The starting design is a 77-residue minibinder that rests mainly on its first two strands and its helix against the target, a DUF4915 domain-containing protein.

Target: MTRLPKTLDVAAFLARPLDPLVFYDILPSDGWSVRGLPEKPVIGDLVDRLLAATVDTVAEGDLDLIRAALLGGGADQERDERLTALADHASRLYSRLLEGGKSRRPLRMKLQQLNFFLRDWLDRDVDVVRDVQGETLLGAPAPWDWLDLEGGGRLLLISGPDNVRWHWQGKSGGQSCGYPSQLDLIAPGRISIGSIFSNGADVFDNGTIDHVEHHRPIVLMFSMAAELWAVDYDGHVFPIGDHAAGVKLPIRQVDRARRIGDRLYLSDWTAPGVIVVVELGSLACRVQALPGILLLNDICEGAKGFYAVCKQQGNVFAFDHAFMPRGERLGFGRGKGRLFDPLTVRCSGDQLQVLNWITGSLILLKAF

Starting design: GIEYIVLGYYYFVVNAKSGKIYEVKVYILESEELDDDIVYLVIIIESEDGVEVHEMEVPKVDAIDIVREVLKELKND

The two are predicted to dock like this:
């Protein structure tokens, strides 16, 4: 039997900033009080115990104790290197606990809260303004994606009429399509306009936009062996015009699909903490864990490895090419240089480009 | 209180055939009080006529299909 709220105070809800922490405020309020602590807590023994903990031994009580100590200023009493090690370890425990289902959820939530606190503390001296190389408004609130074109040009997905806007070879245009949510290069002058919110997809082809019919949403179109292929919302990968020649991937519902080099990277919003990696040509695939990420919004690759953004976490996460964590930048928030629900990340040379979706801004930072 | 994890947040502007404009906010929530395959779906539809709030427990695999149908119905208004 469900316990759905019968009413939502819509006026209060709409007056709040769009903030994932609104839903964390539905959690038991932090009833933690540090009143009466005579001095900042010493946390070294707790850090030692938590660093030694495994998925089978990590105790909720220790997570409660360290949260209380951190709220009391205990991070001042510990070396940043040890706090970094603890944050990394919490991320690894979190990822392993994702495999355990809902019965381990209290531990996962407490590990996520610990990781958020430690990452925020470790960024306390980082000048976010100095990490930001620039910020550019994309001309509309809540843009879904953009793609810069070789030779100077751009496509932009916006909310509202003519939701596909473009500049290409001295021409500009706009056209209403379904509800597209991502743009991907198929070939020079040929762009995939994919969606999970309407059936089929669209292709920008040298200044014209053509519709591709399909009974389910097509998230991505790409070229393989000189043929046009598609990934649909249900995880089918197939050549356009011959669905029977395709394969079904071990993924239930594809909400994001990117081609990077000779691989596809697919996220499934129903399966947090993982992506599916597909080798083009063979279509062999594997499930790849993303330590420390709840739900992926987007991923890209640079010279040092991968960069990812996620639905509830406001950082840019870096991984090496083996998907081991390398650090985080920017941080959660609505202020300048902070991220709130970052939707898209791209890497161009030594520059990361992050879409801060609600503000319609593109934040630029050096690839770290 | 009830603890939720946000699995998805989406925002749409729908320009209906009638000329009416809808802003649609969608939250897909998970809770330990729900079965593993069930989500709490909240769809907030705002227009010049006011605000509608739709709240439902649905199978996780159906949530985006429901959003798609809502957008389609609003478009055809």
């Amino acid at each position: 039997m469900t316990r759905l709220p019968k009413t939502l105070d819509v006026a209060a809800f709409l007056a709040r900033p769009l903030d994932p922490l609104v839903f964390y405020d539905i959690l038991p309020s932090d009833g933690w009080s540090v009143r009466g602590l005579p001095e900042k807590p010493v946390i070294g023994d707790l850090v030692d115990r938590l660093l030694a903990a495994t998925v089978d031994t990590v105790a909720e009580g220790d997570l409660d104790l360290i949260r209380a100590a951190l709220l009391g200023g205990g991070a001042d009493q510990e070396r940043d290197e040890r706090l970094t090690a603890l944050a990394d370890h919490a991320s690894r425990l979190y990822s392993r606990l994702l495999e355990g289902g809902k019965s381990r959820r209290p531990l996962r939530m407490k590990l996520q809260q610990l990781n958020f606190f430690l990452r925020d503390w470790l960024d306390r001296d980082v000048d976010v303004v100095r990490d930001v190389q620039g910020e550019t408004l994309l001309g509309a609130p809540a843009p879904w994606d953009w793609l810069d074109l070789e030779g100077g040009g751009r496509l932009l997905l916006i909310s509202g009429p003519d939701n596909v806007r473009w500049h290409w070879q001295g021409k500009s245009g706009g056209q209403s399509c379904g509800y597209p949510s991502q743009l991907d290069l198929i070939a020079p002058g040929r762009i995939s306009i994919g969606s999970i919110f309407s059936n089929g997809a669209d292709v920008f082809d040298n200044g014209t936009i053509d519709h591709v019919e399909h009974h389910r949403p097509i998230v991505l179109m790409f070229s393989m062996a000189a043929e046009l292929w598609a990934v649909d919302y249900d995880g089918h990968v197939f050549p356009i015009g011959d669905h029977a020649a395709g394969v079904k991937l071990p993924i239930r519902q594809v909400d994001r699909a990117r081609r990077i080099g000779d691989r596809l990277y697919l996220s499934d919003w129903t399966a947090p903490g993982v992506i599916v990696v597909v080798e083009l040509g063979s279509l062999a695939c594997r499930v790849q864990a993303l330590p420390g990420i709840l739900l992926l919004n987007d991923i890209c690759e640079g010279a040092k490895g991968f960069y990812a953004v996620c639905k509830q976490q406001g950082n840019v996460f870096a991984f090496d090419h083996a998907f081991m964590p390398r650090g985080e930048r920017l941080g959660f928030g609505r202020g300048k240089g902070r991220l709130f629900d970052p939707l898209t990340v791209r890497c161009s040379g030594d520059q990361l480009q992050v879409l801060n979706w609600i503000t319609g801004s593109l934040i630029l930072l050096k690839a770290f | 209180g009830i603890e939720y994890i946000v699995l998805g947040y989406y925002y749409f502007v729908v320009n209906a055939k009638s000329g009416k404009i809808y802003e649609v906010k969608v939250y897909i929530l998970e809770s330990e009080e729900l079965d593993d395959d069930i989500v709490y779906l909240v769809i907030i539809i705002e227009s010049e006529d006011g605000v509608e709030v739709h709240e439902m427990e649905v199978p996780k695999v159906d949530a985006i299909d429901i959003v798609r149908e809502v957008l389609k119905e609003l478009k055809n208004d």

The binder's first strand runs past target Phe23, Trp269, Trp357 and Tyr179, while its helix lies along target Trp269, Phe197 and Arg216. All structures and binding effects here are computed, so experiments might show something different. Each mutant alters the parent, the best binder so far, and replaces it only by improving on it.

## Mutant 1

Problem: What follows from changing Tyr10 to Val, Leu29 to Ile and Leu71 to Met?

Solution: This is a poorer predicted binder. Val10 still meets target Trp144 and Phe197, though it offers less surface than a ring. Ile29 trades target Phe23 for Phe13, and Met71 keeps target Tyr179. The binder shifts and its helix loses some packing on target Trp269 and Phe197, which may explain the decline.

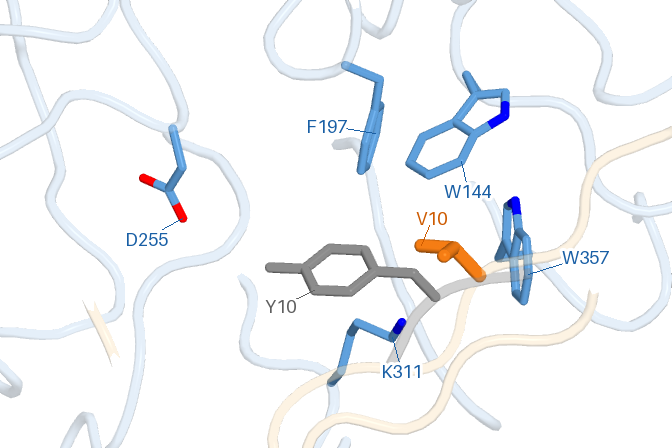
Tyr10 to Val, with the old side chain gray, the new one orange and target residues, including Trp144 and Phe197, blue. Each close-up shows one of several predicted models, with close polar atoms joined by dashes; a bond that most other predictions lack is treated as absent in the text.

## Mutant 2

Problem: How do Tyr9 to Phe, Lys25 to Thr and Val61 to Glu fare?

Solution: Predicted binding is about the same. On the first strand, Phe9 keeps target Trp357 and adds Ile358, while Thr25 loses a faint contact with target Leu18. On the helix, Glu61 forms a salt bridge with target Arg252, yet the combination gains nothing overall.

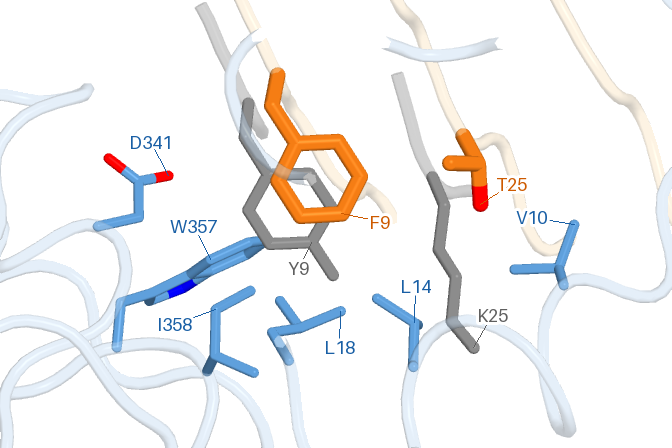
Tyr9 to Phe and Lys25 to Thr, with target Leu18, Trp357 and Ile358.

## Mutant 3

Problem: What do Ile2 to Lys, Tyr40 to Lys and Val61 to Asp do?

Solution: The modelled interaction hardly changes. Neither lysine holds onto the target, and the residues they replace scarcely did. Asp61 pairs with target Arg252 and adds a hydrogen bond to Gln253. Such polar contacts may only repay the cost of shedding water.

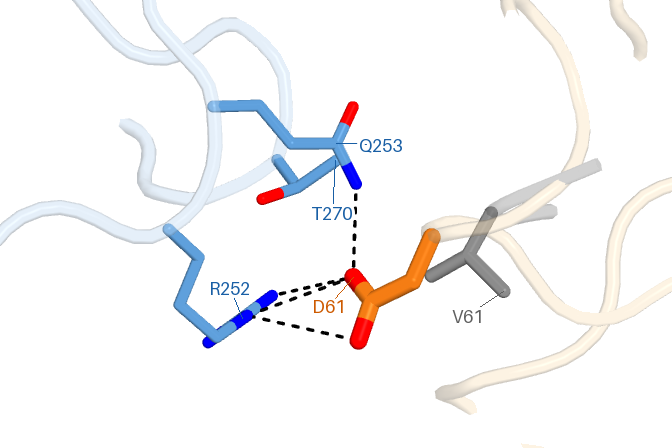
Val61 to Asp, with target Arg252 and Gln253.

## Mutant 4

Problem: What comes of Ser31 to Ala, Glu32 to Tyr and Tyr40 to Asn?

Solution: Predicted binding stays roughly level. The backbone hydrogen bond at loop position 31 moves from target Lys102 to Arg105, and neither Tyr32 nor Asn40 finds a lasting partner. These side chains appear to contribute little here.

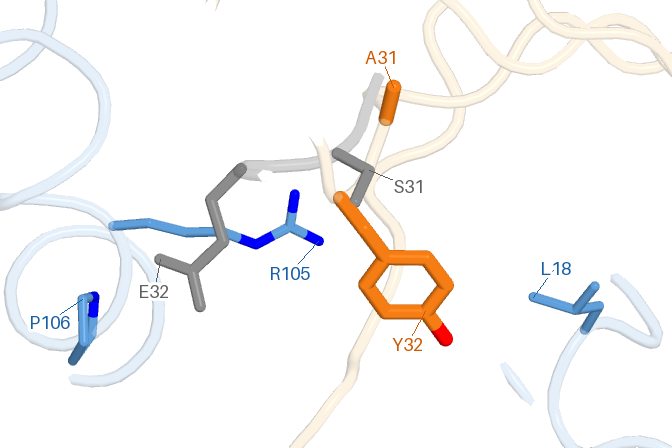
Glu32 to Tyr and Ser31 to Ala, with target Arg105 and Pro106.

## Mutant 5

Problem: How does the design respond to Ile2 to Glu, Val6 to Leu and Val61 to Asp?

Solution: It is a comparable predicted binder. Leu6, like valine, lies against target Phe23 and bonds to Gln312 through its backbone. Glu2 has no stable contact, and Asp61 again bridges to target Arg252 without a net benefit.

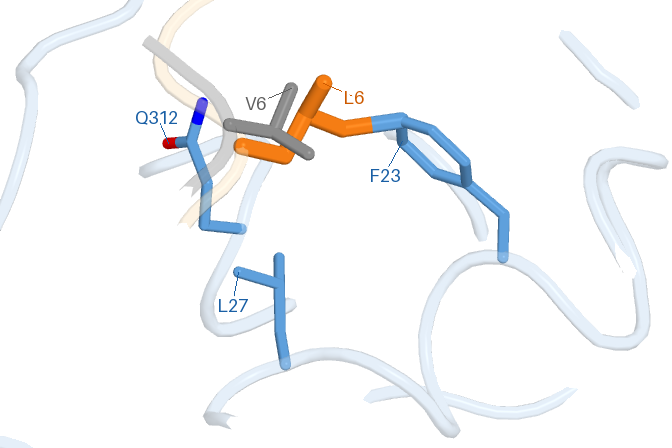
Val6 to Leu, with target Phe23 and Gln312.

## Mutant 6

Problem: What is the effect of Tyr11 to Arg, Lys25 to Ala and Asp35 to Tyr?

Solution: Little change in binding is predicted. Arg11 still rests on target Trp357, plausibly because arginine, too, can lie flat on a ring. Tyr35 preserves a backbone hydrogen bond to target Lys102, which needs no particular side chain, and Ala25 gives up only a grazing contact with target Leu18.

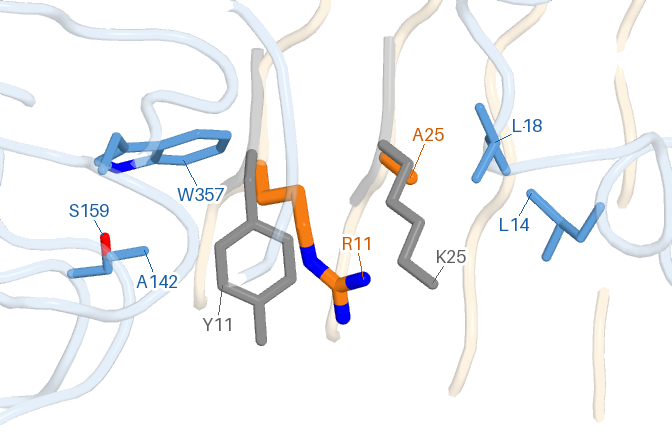
Tyr11 to Arg and Lys25 to Ala, with target Leu18, Ser159 and Trp357.

## Mutant 7

Problem: Where do Tyr4 to Asn, Leu7 to Ile and Val13 to Thr lead?

Solution: The modelled interaction is about as strong as before. Along the first strand, Ile7 adds target Leu295 to its contact with Trp269, and Thr13 hydrogen-bonds to the backbone of target Ser159. Asn4 loses the tyrosine's packing on target Ile26, so gains and losses may cancel.

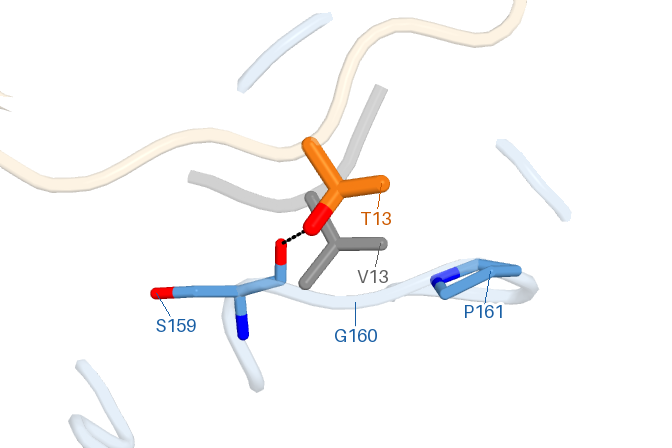
Val13 to Thr, with target Ser159, Gly160 and Pro161.

## Mutant 8

Problem: What happens when Asp65 to Arg and Arg68 to Glu reverse two charges on the helix?

Solution: The swap is predicted to weaken binding. Position 65 loses its salt bridge with target Arg216. Glu68 takes over that pairing, but lacks the arginine's packing on target Pro217 and bonds to the target backbone at Asn199 instead of Ile196. Arg68's fit may therefore outweigh the cost of lying near another positive charge.

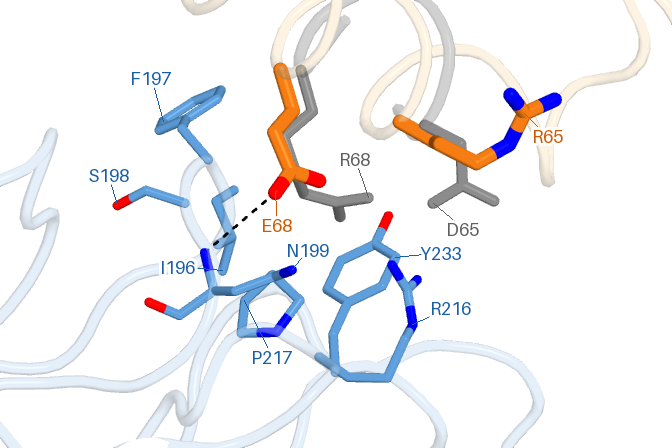
Arg68 to Glu and Asp65 to Arg, with target Ile196, Asn199, Arg216 and Pro217.

## Mutant 9

Problem: What happens with Lys60 to Asn and Val61 to Ile, both on the helix?

Solution: The modelled interaction gets stronger, and this mutant becomes the parent. Asn60 keeps the lysine's contacts with target Trp269 and Thr270. Where valine made a backbone hydrogen bond, the larger Ile61 leans against target Arg252 and Gln253. As the binder shifts, its Val42 reaches target Phe13 and its Ile64 leaves target Trp269. Added packing or less positive charge near target Arg252 could be responsible, but the mutations are not tested separately.

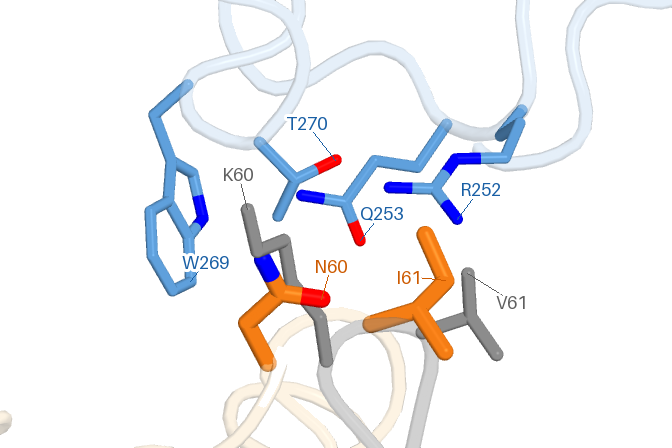
Lys60 to Asn and Val61 to Ile, with target Arg252, Gln253, Trp269 and Thr270.

## Mutant 10

Problem: How does this parent take Asp37 to Glu, Arg68 to His and Leu71 to Phe?

Solution: The mutant is a far poorer predicted binder. It cannot be placed reliably on the target, so its contacts are unknown. In the parent, Asp37 has no regular partner, whereas Arg68 covers target Phe197, Ser198 and Pro217 and Leu71 meets target Tyr179. That makes the helix mutations the likelier cause.

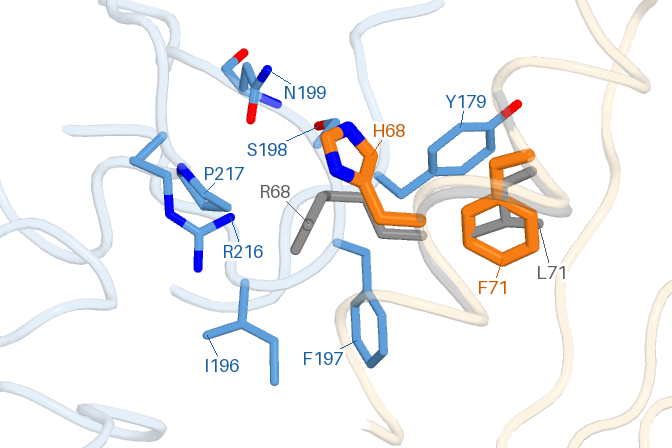
Arg68 to His and Leu71 to Phe, with target Tyr179, Phe197 and Pro217.

## Mutant 11

Problem: What do the strand mutations Val14 to Leu and Glu30 to Pro do?

Solution: They are predicted to weaken binding. Leu14 retains target Tyr179, but Pro30 loses the glutamate's packing on target Lys102 and its salt bridge with Arg105. Proline also lacks the backbone hydrogen used in strand pairing, so it may disturb the binder's sheet.

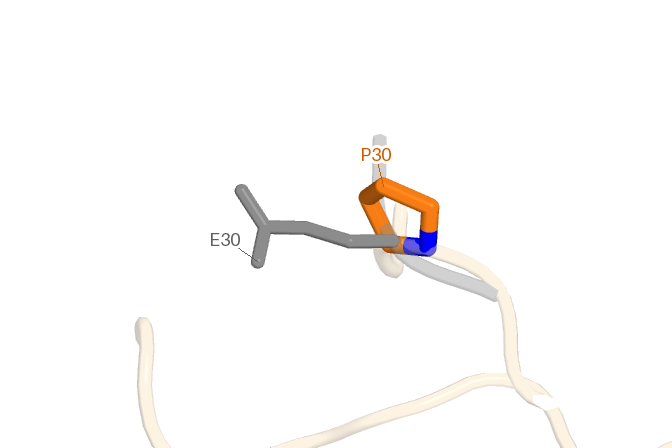
Glu30 to Pro, with the old binder laid onto the new pose and no target residue near enough to draw.

## Mutant 12

Problem: How do Ile5 to Lys and Phe12 to Trp work out on the first strand?

Solution: The modelled interaction gets weaker. Ile5 lay against target Arg105, whereas Lys5 merely brushes target Asp19, perhaps repelled by the arginine. Trp12 keeps target Trp144, Tyr179 and Phe197. The visible loss is at position 5, although the larger ring could also fit less well.

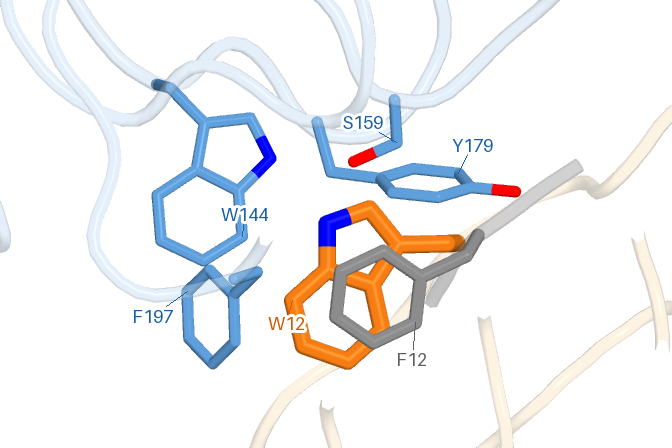
Phe12 to Trp, with target Trp144, Tyr179 and Phe197.

## Mutant 13

Problem: What results from Phe12 to His, Glu32 to Asp and Ile61 to Asp?

Solution: The result is a poorer predicted binder. Asp32 and Asp61 gain salt bridges with target Arg105 and Arg252 respectively, but the isoleucine's packing is gone. His12 puts a more polar ring among target Trp144, Tyr179 and Phe197. The new charge pairs seem not to make up for the lost hydrophobic surface.

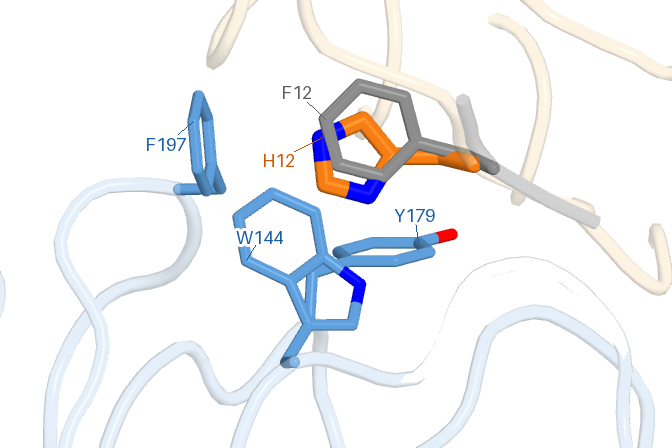
Phe12 to His, with target Trp144, Tyr179 and Phe197.

## Mutant 14

Problem: What follows from the strand mutations Gly8 to Lys, Tyr9 to Asp and Lys25 to Thr?

Solution: They are predicted to strengthen binding, and all three pass into the parent. Where glycine had no lasting contact, Lys8 lies along target Trp269 and forms a salt bridge with Asp255. Asp9 gives up target Trp357 to pair with Lys311, despite the nearby negative charge of target Asp341. Binder Leu7 also gains packing on target Leu295 and a backbone hydrogen bond to Gln312. Position 25 stays out of contact, so the complementary charges are the likelier source of the gain.

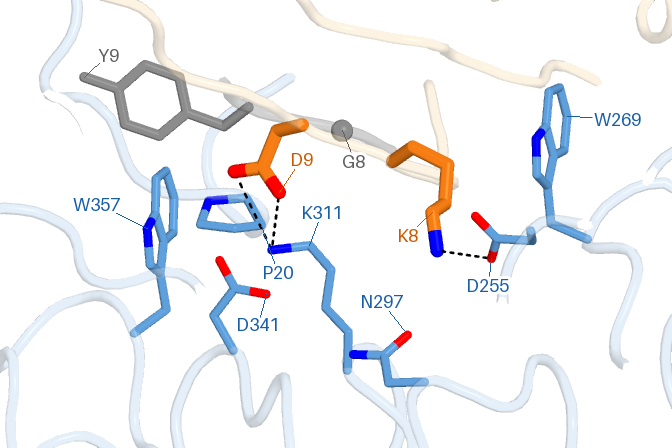
Tyr9 to Asp and Gly8 to Lys, with target Asp255, Trp269, Lys311 and Asp341.

## Mutant 15

Problem: How do Tyr27 to Glu, Asn60 to Leu and Arg68 to Lys fare?

Solution: The modelled interaction gets much weaker. On the second strand, Tyr27 covered target Phe13, Leu18 and Phe23, a hydrophobic patch that the charged Glu27 abandons. Lys68 keeps target Phe197 and bonds to Asn199, but loses Ile196, Ser198 and Pro217. Leu60 keeps the same partners, which points to the other two mutations.

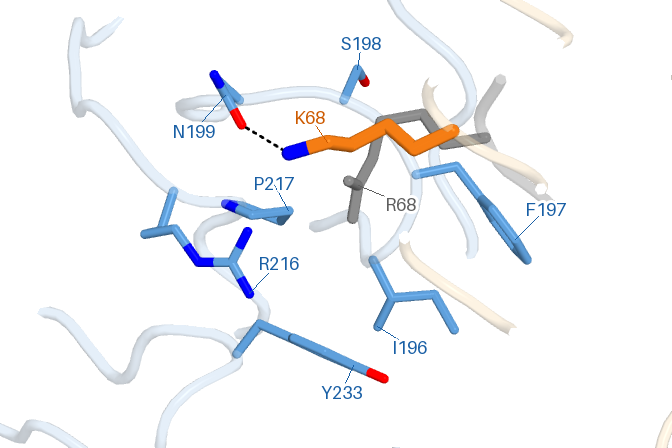
Arg68 to Lys, with target Ile196, Phe197, Asn199 and Arg216.

## Mutant 16

Problem: What is the effect of Val6 to Gln, Lys8 to Val and Leu71 to Phe?

Solution: Together they are predicted to weaken binding greatly. Val8 still touches target Trp269 but cannot pair with Asp255, and Gln6 loses the valine's packing on target Lys311. Phe71 reaches target Phe197 as well as Tyr179, yet both mutants carrying it fare badly. The lost salt bridge is thus a plausible cause, but perhaps not the only one.

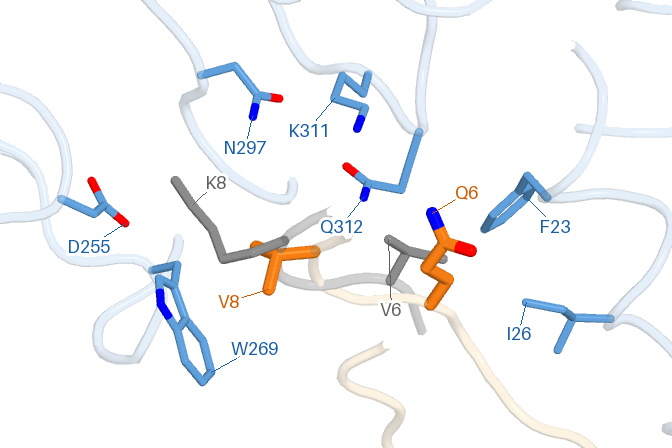
Val6 to Gln and Lys8 to Val, with target Phe23, Asp255, Trp269 and Lys311.

## The final design

Mutant 14 is the best overall, a far better predicted binder than the start, with a confidently modelled interface. It carries Gly8 to Lys, Tyr9 to Asp, Lys25 to Thr, Lys60 to Asn and Val61 to Ile.

Final design: GIEYIVLKDYYFVVNAKSGKIYEVTVYILESEELDDDIVYLVIIIESEDGVEVHEMEVPNIDAIDIVREVLKELKND

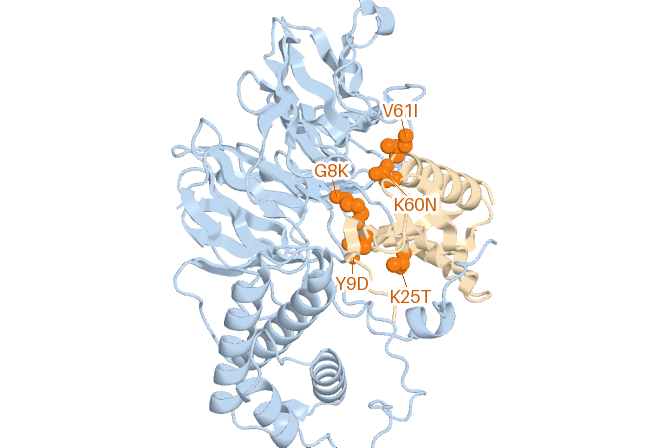
The final complex, with the target pale blue, the binder pale orange and side chains that differ from the start as orange spheres.

## What this target wants

The predictions favor a first strand with a long positive side chain at position 8, reaching past target Trp269 to Asp255, and a negative one at 9, facing target Lys311. Around these they favor hydrophobic residues at 6 and 7, and aromatic rings on the target's aromatic patches: binder Tyr10 and Phe12 among target Trp144, Tyr179 and Phe197, and binder Tyr27 on target Phe13 and Phe23. On the helix they prefer Asn60 together with Ile61, Asp65 opposite target Arg216, Arg68 across target Phe197 and Leu71 on target Tyr179.

Because the mutations come in groups, each preference is an inference. With that caution, the predictions disfavor replacing Arg68 or Leu71, shrinking Lys8 or Tyr10, making positions 5, 12 or 27 more polar, and putting proline at 30. They also suggest that a salt bridge's value depends on its site, since no mutant pairing an acidic residue at 61 with target Arg252 improves on its parent.